Designing a minibinder against a MarR family regulator

The target is a MarR family winged helix-turn-helix transcriptional regulator from Pseudomonadota.

Target sequence: MPNQNRTPTRREVGQQLSFALYSAANRMARLHKPLLEPFGLTFPQYLVMLELFSAAPRAVGDLGTKLGMDTGTITPLLKRLELLGVATRTRDRTDERRVLVALSATGEALRHELWG

The site is a largely helical surface with hydrophobic side chains bordered by charged ones, and the binder is a 93-residue miniprotein. All structures and binding outcomes here are computed, not measured.

Starting binder: SIEELLKEMIKLAKKIAKAYKKEGSPKGHDRKILLRVIARILEMYLNGKMPKKVVLLWAKRFAKVLKEIDPNNEDVKKLAKLFEELIKKLKEQ

Predicted complex (target, then binder):
């Protein structure tokens, strides 16, 4: 079993880290599937909800930046959450160029039961 | 009436959630959360806090899910049938 005593290259470290992150993300998604599937929620939608549980209302742009999602990625997720009645989107009263996202009454019920 | 049906469903959902809490397994924990969310959504509709369209969406999903998660549990099967009745009554409004 050679190869354990040398310093890995930067490329080898990057590949190992990339695989570890990918594997961890997949494991996290699998662990949450039994909880989320009954509600018709995907793991990315759940991550959006966790951020909203932590701090709402949130501007769509700030939420996307926090989660590493551009507008084209996060907007469909928010639209689905709104369609399920979990979240609402409203215009920011202080800056009409911004859309704020908040939990609905249904969203607060999920927060209460999922976070306690 | 729909009100009486909702009250029966809420009571049953809470009963099932308590049974799953007592079970203490990982599956029991996830199922307890599901049943508590179900009860809360039904309470919100009963109290006028949820549009019919939204509760109908959730009712259709819960009816399907409840048939699948614990097929040998008589209380869960009963709740699934009550959701089917609720869906029918909601569509008749």
């Amino acid at each position: 079993m050679p190869n354990q005593n040398r310093t890995p290259t930067r490329r080898e470290v990057g590949q190992q880290l990339s695989f570890a992150l990918y594997s961890a993300a997949n494991r996290m998604a699998r662990l949450h599937k039994p909880l989320l599937e009954p509600f018709g929620l995907t793991f990315p939608q759940y991550l959006v909800m966790l951020e909203l549980f932590s701090a709402a209302p949130r501007a769509v742009g700030d939420l996307g930046t926090k989660l590493g999602m551009d507008t084209g990625t996060i907007t469909p997720l928010l639209k689905r959450l709104e369609l399920l009645g979990v979240a609402t989107r409203t215009r920011d009263r202080t800056d009409e160029r911004r859309v704020l996202v908040a939990l609905s009454a249904t969203g607060e019920a999920l927060r209460h039961e999922l976070w306690g | 009436s729909i009100e009486e049906l909702l009250k029966e469903m809420i009571k049953l959902a809470k009963k099932i959630a308590k049974a799953y809490k007592k079970e203490g397994s990982p599956k029991g924990h996830d199922r307890k959360i599901l049943l508590r969310v179900i009860a809360r959504i039904l309470e919100m509709y009963l109290n006028g806090k949820m549009p019919k369209k939204v509760v109908l969406l959730w009712a259709k999903r819960f009816a399907k899910v409840l048939k699948e998660i614990d097929p040998n549990n008589e209380d869960v099967k009963k709740l699934a049938k009550l959701f089917e009745e609720l869906i029918k009554k909601l569509k008749e409004q």

The binder's second and third helices gather around target Pro38 and Phe39, reaching target Glu113 and Leu84 as well. Each mutant carries substitutions in the binder and is compared with the template, the best design so far.

If Arg40 to Leu and Arg61 to Lys were made, would binding suffer? Yes, predicted binding suffers greatly. In the template, Arg40 rests on target Ala109, while Arg61 lies along target Pro38, Phe39 and Gly40 and hydrogen-bonds to the Glu37 backbone. Lysine keeps the charge but has less reach. The mutant cannot be placed reliably, and either substitution could be responsible.

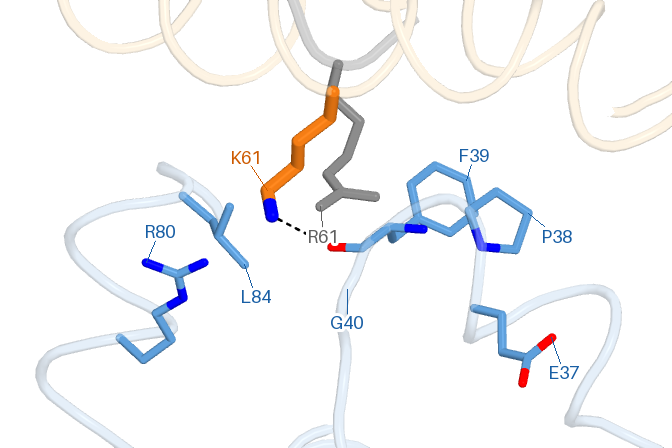
Arg61 to Lys near target Glu37, Pro38, Phe39 and Gly40, with the old side chain gray, the new one orange and target residues blue. Throughout, dashed lines are the polar contacts of just the one model drawn; the text counts only contacts that most of the models share.

Would Met50 to Gln hurt how the binder sticks? No, it is predicted to have no real effect, and the template stays. This loop residue trades packing against target Thr106 for a hydrogen bond to it, and binder Asp30 gains contact with target Leu35. Threonine, with both a methyl and a hydroxyl, plausibly suits either partner.

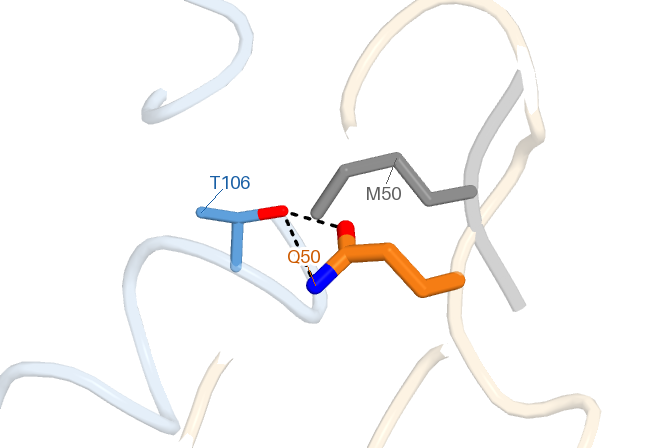
Met50 to Gln beside target Thr106.

Is the mutant with Arg61 to Gln and Val65 to Thr a downgrade? Yes, a large predicted downgrade, with no dependable bound structure. Both third-helix positions normally touch target Pro38. Glutamine is shorter than arginine and neutral, and threonine adds a hydroxyl at a nonpolar contact, so either may spoil the fit.

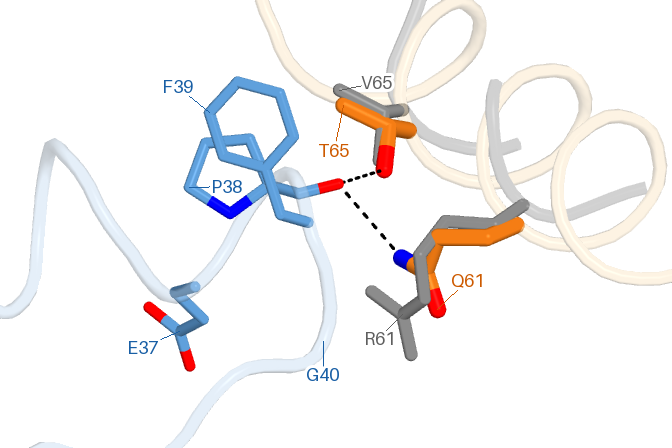
Arg61 to Gln and Val65 to Thr near target Glu37, Pro38, Phe39 and Gly40.

With Ile33 to Leu and Arg61 to Met, would binding suffer? Yes, it is predicted to fall sharply. Ile33, on the second helix, sits against target Leu35, and leucine branches differently. Methionine cannot donate Arg61's hydrogen bond to target Glu37. Both are possible causes, but the mutant's placement is too uncertain to show new contacts.

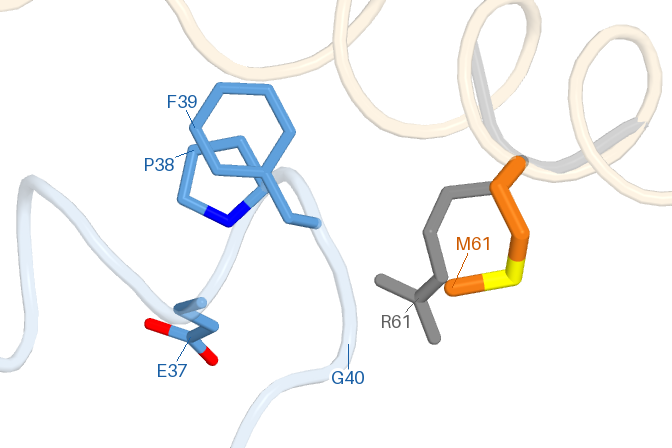
Arg61 to Met, overlaid on the template's pose, near target Glu37, Pro38, Phe39 and Gly40.

Would Ser1 to Gly and Trp58 to Met weaken the binder's hold? Yes, they are predicted to weaken it badly, leaving no trustworthy binding arrangement. Ser1 has no lasting target contact, whereas Trp58, on the third helix, presses against target Phe39 and Leu84 and hydrogen-bonds to the Leu84 backbone. Losing its broad ring and NH donor is the likelier cause.

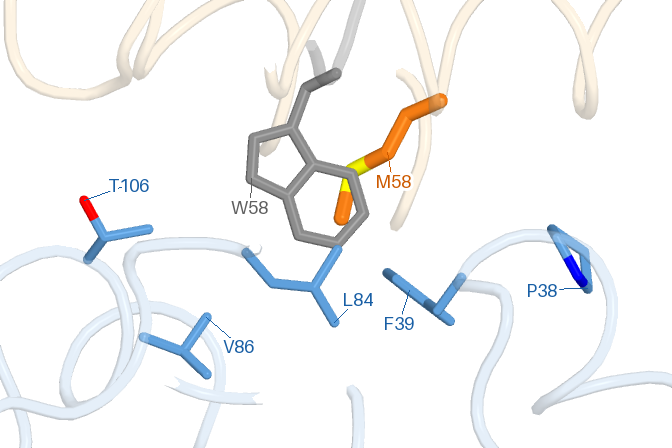
Trp58 to Met among target Pro38, Phe39, Leu84, Val86 and Thr106.

Should Leu57 to Gln with Arg61 to Glu count as a downgrade? Yes, the prediction is far worse, and the binder's position is unresolved. Leu57, on the third helix, meets target Leu84 in the template. Glutamate at binder position 61 cannot donate arginine's hydrogen bond and might be repelled by target Glu37, though its effect is not isolated.

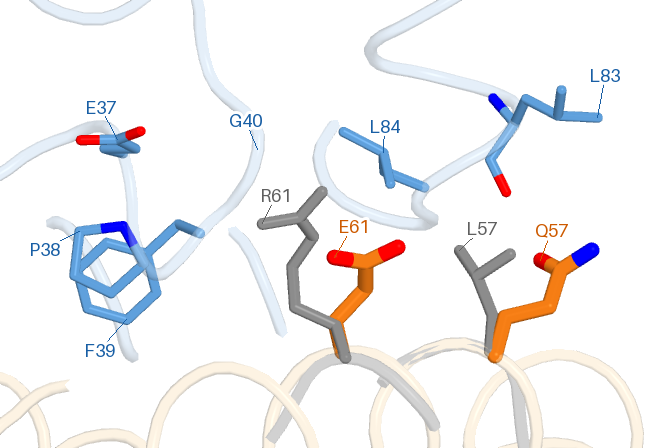
Leu57 to Gln and Arg61 to Glu, overlaid on the template's pose, near target Glu37, Phe39, Leu83 and Leu84.

If Met50 to Ile and Phe62 to Tyr were made, would binding suffer? Yes, modelled binding drops steeply, and no convincing complex emerges. Met50 normally touches target Thr106, and Phe62, on the third helix, meets target Phe39. Tyrosine's hydroxyl may fit poorly in that nonpolar contact, although branched isoleucine could also disturb the loop.

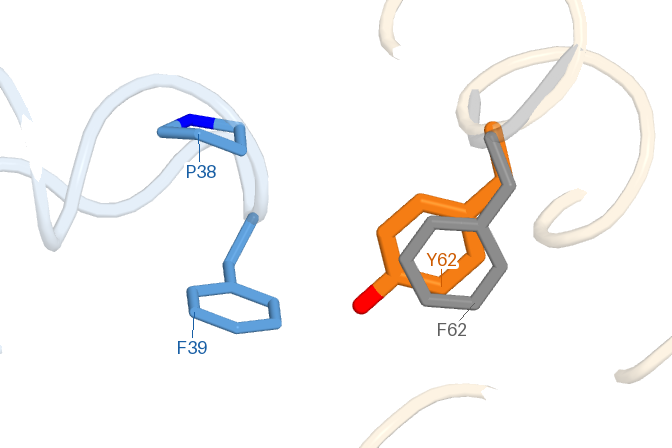
Phe62 to Tyr, overlaid on the template's pose, beside target Pro38 and Phe39.

Would Leu57 to Trp and Arg61 to Gln hurt binding? Yes, they are predicted to hurt severely. With no reliable placement, the reasons are inferred: tryptophan may crowd target Leu84, where leucine fits, and glutamine may fall short of the target Glu37 backbone. The starting design remains the template.

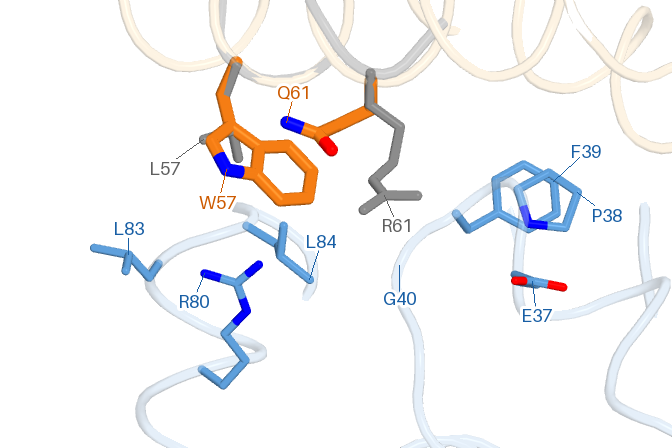
Leu57 to Trp and Arg61 to Gln, overlaid on the template's pose, near target Glu37, Phe39, Arg80 and Leu84.

Is Asp30 to Glu a step down? No, it is a predicted upgrade and becomes the template. Asp30, on the second helix, only grazes target Pro34 and Leu35, whereas glutamate settles against Leu35, probably thanks to its extra methylene. Nearby contacts shift too: binder Ile33 moves from target Leu35 to Glu113, binder Leu34 leaves target Pro38, and binder Met44 gains target Thr106.

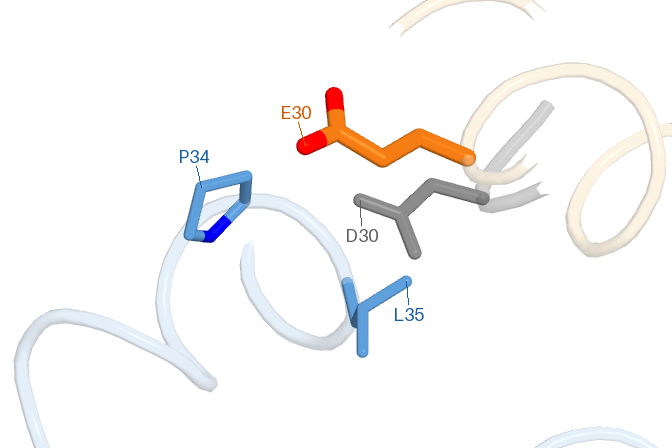
Asp30 to Glu beside target Pro34 and Leu35.

If Glu43 to Ala and Met44 to Ala were made, would binding suffer? No, predicted binding improves, and both are carried forward. On the second helix, Glu43 has no persistent target contact, while Met44 touches target Ala105 and Thr106. Neither alanine keeps a contact. Binder Arg40 gains target His112, and binder Ile33 and Leu34 return to their starting partners, though binder Glu30 leaves target Leu35. Alanine may steady the helix or let it settle differently, but neither substitution earns the credit alone.

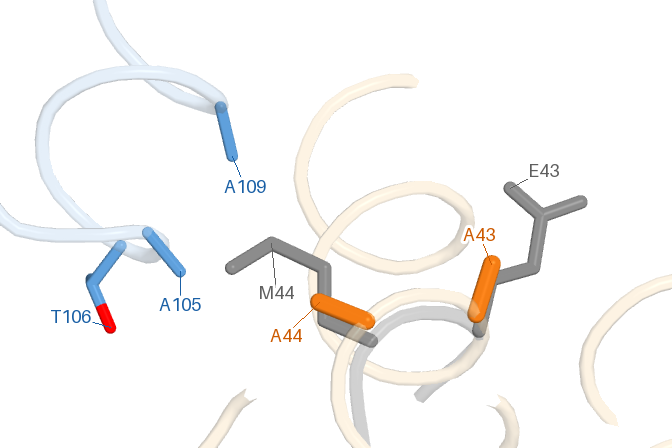
Glu43 to Ala and Met44 to Ala near target Ala105, Thr106 and Ala109.

Would Arg40 to Ala loosen the binder's grip? Yes, a large loss is predicted. In this template, Arg40 stretches from the second helix across target Ala109, His112 and Glu113, forming a salt bridge with Glu113. Alanine holds none of these contacts. As the only substitution, it suggests that arginine's length, charge or both matter here.

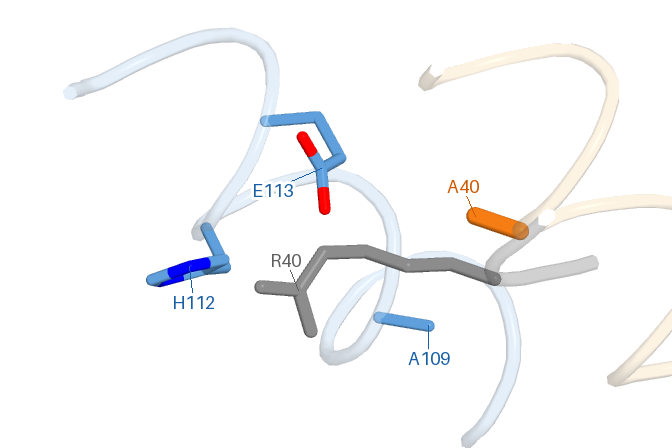
Arg40 to Ala facing target Ala109, His112 and Glu113.

Is the mutant with Val37 to Leu and Val54 to Ile a downgrade? Yes, it is computed to be far worse, with no credible docked arrangement. Val37, on the second helix, nestles among target Phe39, Leu110 and Glu113, and Val54, on the third, lies against target Gly85. Each substitution adds a carbon where there may be no room.

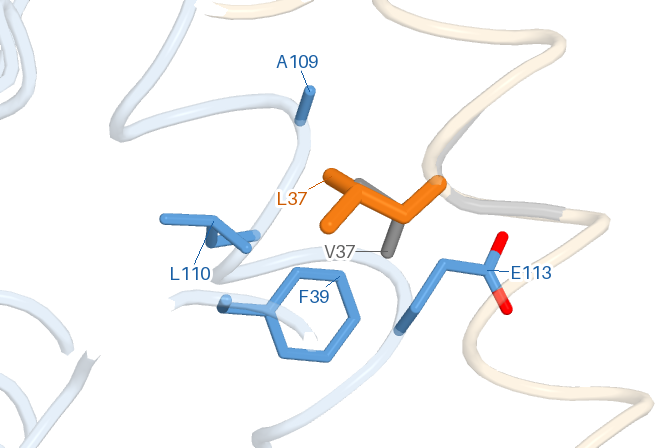
Val37 to Leu, overlaid on the template's pose, among target Phe39, Ala109, Leu110 and Glu113.

With Met50 to Ala and Leu57 to Gln, would binding suffer? No, it is expected to improve, and this mutant becomes the template. Leu57 by now only brushes target Leu83 and Leu84, whereas glutamine hydrogen-bonds to the backbone of both. Ala50 keeps little of methionine's contact with target Thr106, which binder Trp58 also leaves. The new hydrogen bonds plausibly drive the gain, though Ala50 may contribute. Gln57's earlier poor showing may therefore reflect its partner, Glu61.

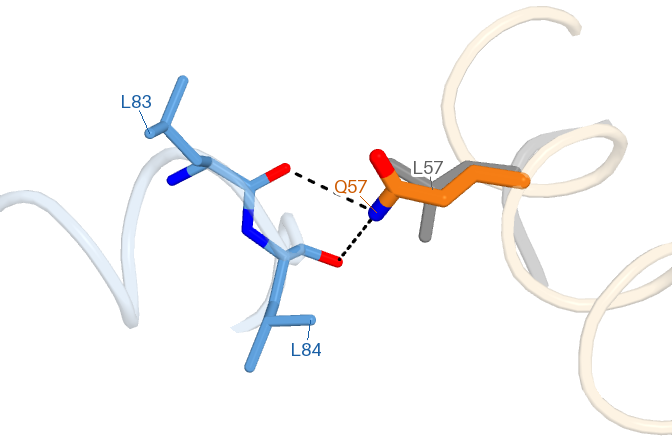
Leu57 to Gln beside target Leu83 and Leu84.

Would Ile33 to Ala and Ile41 to Leu hurt how the binder sticks? Yes, they are predicted to hurt a great deal. Ile33 bears on target Leu35 and Glu113, which alanine scarcely reaches. Further along the second helix, Leu41 keeps isoleucine's contact with target Thr106, but binder Arg40 loses its packing against target Glu113. Lost bulk at position 33 seems the likelier cause.

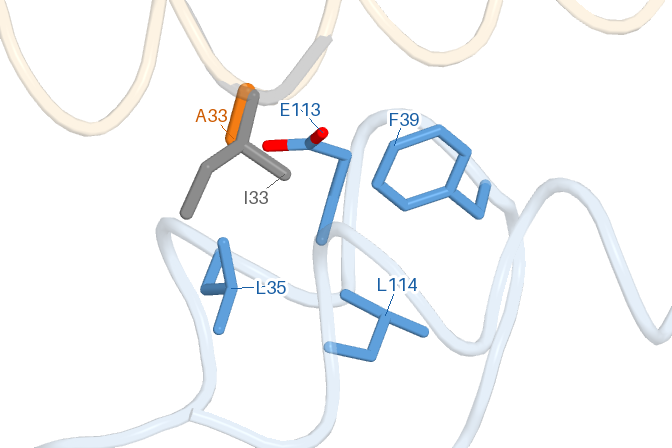
Ile33 to Ala among target Leu35, Phe39, Glu113 and Leu114.

Should Lys81 to Glu be considered a downgrade? No, it is predicted to be a lateral move and is not kept. Neither side chain engages the target from this fourth-helix position, which may be why the charge reversal is tolerated. Elsewhere, binder Trp58 regains target Thr106, and binder Gln57 loses its hydrogen bond to target Leu84.

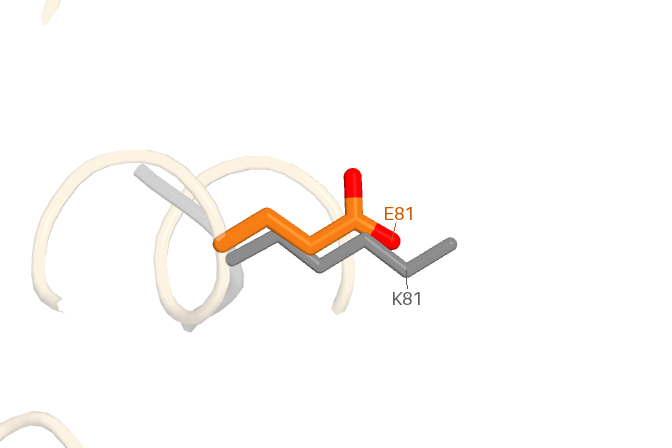
Lys81 to Glu, with no target residue close enough to draw.

If Glu30 to Leu and Arg61 to Glu were made, would binding suffer? Yes, predicted binding is far poorer, and the bound position is uncertain. Glu30 touches target Pro34 in the template. Arg61 sits near target Arg80, so a negative charge might look attractive, but glutamate gives up the hydrogen bond to target Glu37. That loss may dominate, though Leu30 could share the blame.

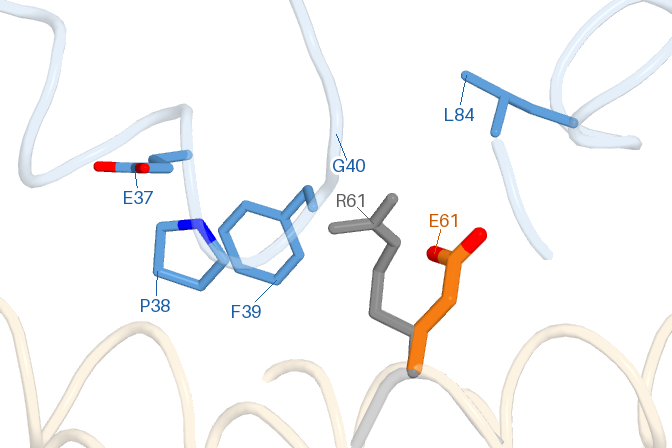
Arg61 to Glu, overlaid on the template's pose, near target Glu37, Pro38, Phe39, Gly40 and Leu84.

The best design overall carries Asp30 to Glu, Glu43 to Ala, Met44 to Ala, Met50 to Ala and Leu57 to Gln. It is predicted to bind far better than the start, with a confidently modelled interface.

Final binder: SIEELLKEMIKLAKKIAKAYKKEGSPKGHERKILLRVIARILAAYLNGKAPKKVVLQWAKRFAKVLKEIDPNNEDVKKLAKLFEELIKKLKEQ

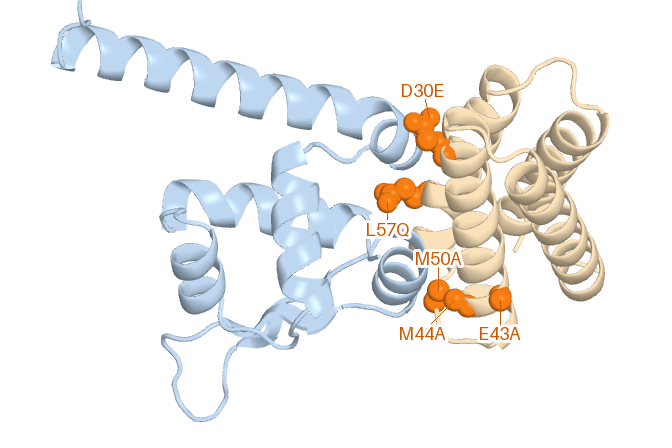
The whole final complex, with the target pale blue, the binder pale orange and side chains that differ from the start as orange spheres.

The predictions favor a binder that surrounds target Phe39 with hydrophobic side chains, here Leu34, Val37, Trp58 and Phe62, flanked by Ile33 and Val65. They also favor binder Arg40, which joins binder Arg36 in pairing with target Glu113, and binder Arg61, which reaches the target Glu37 backbone. The case for Arg40 is direct. Every mutant replacing Arg61 fares far worse, though each carries another substitution too.

At the edges, the predictions favor glutamate over aspartate at binder position 30 and, on the evidence of paired substitutions, glutamine at 57 to bond with the target backbone and small side chains at 43, 44 and 50. They argue against replacing Arg40 or Arg61 and, less directly, against shrinking Ile33 or Trp58, enlarging Val37 and Val54 together, or adding hydroxyls at binder positions 62 and 65.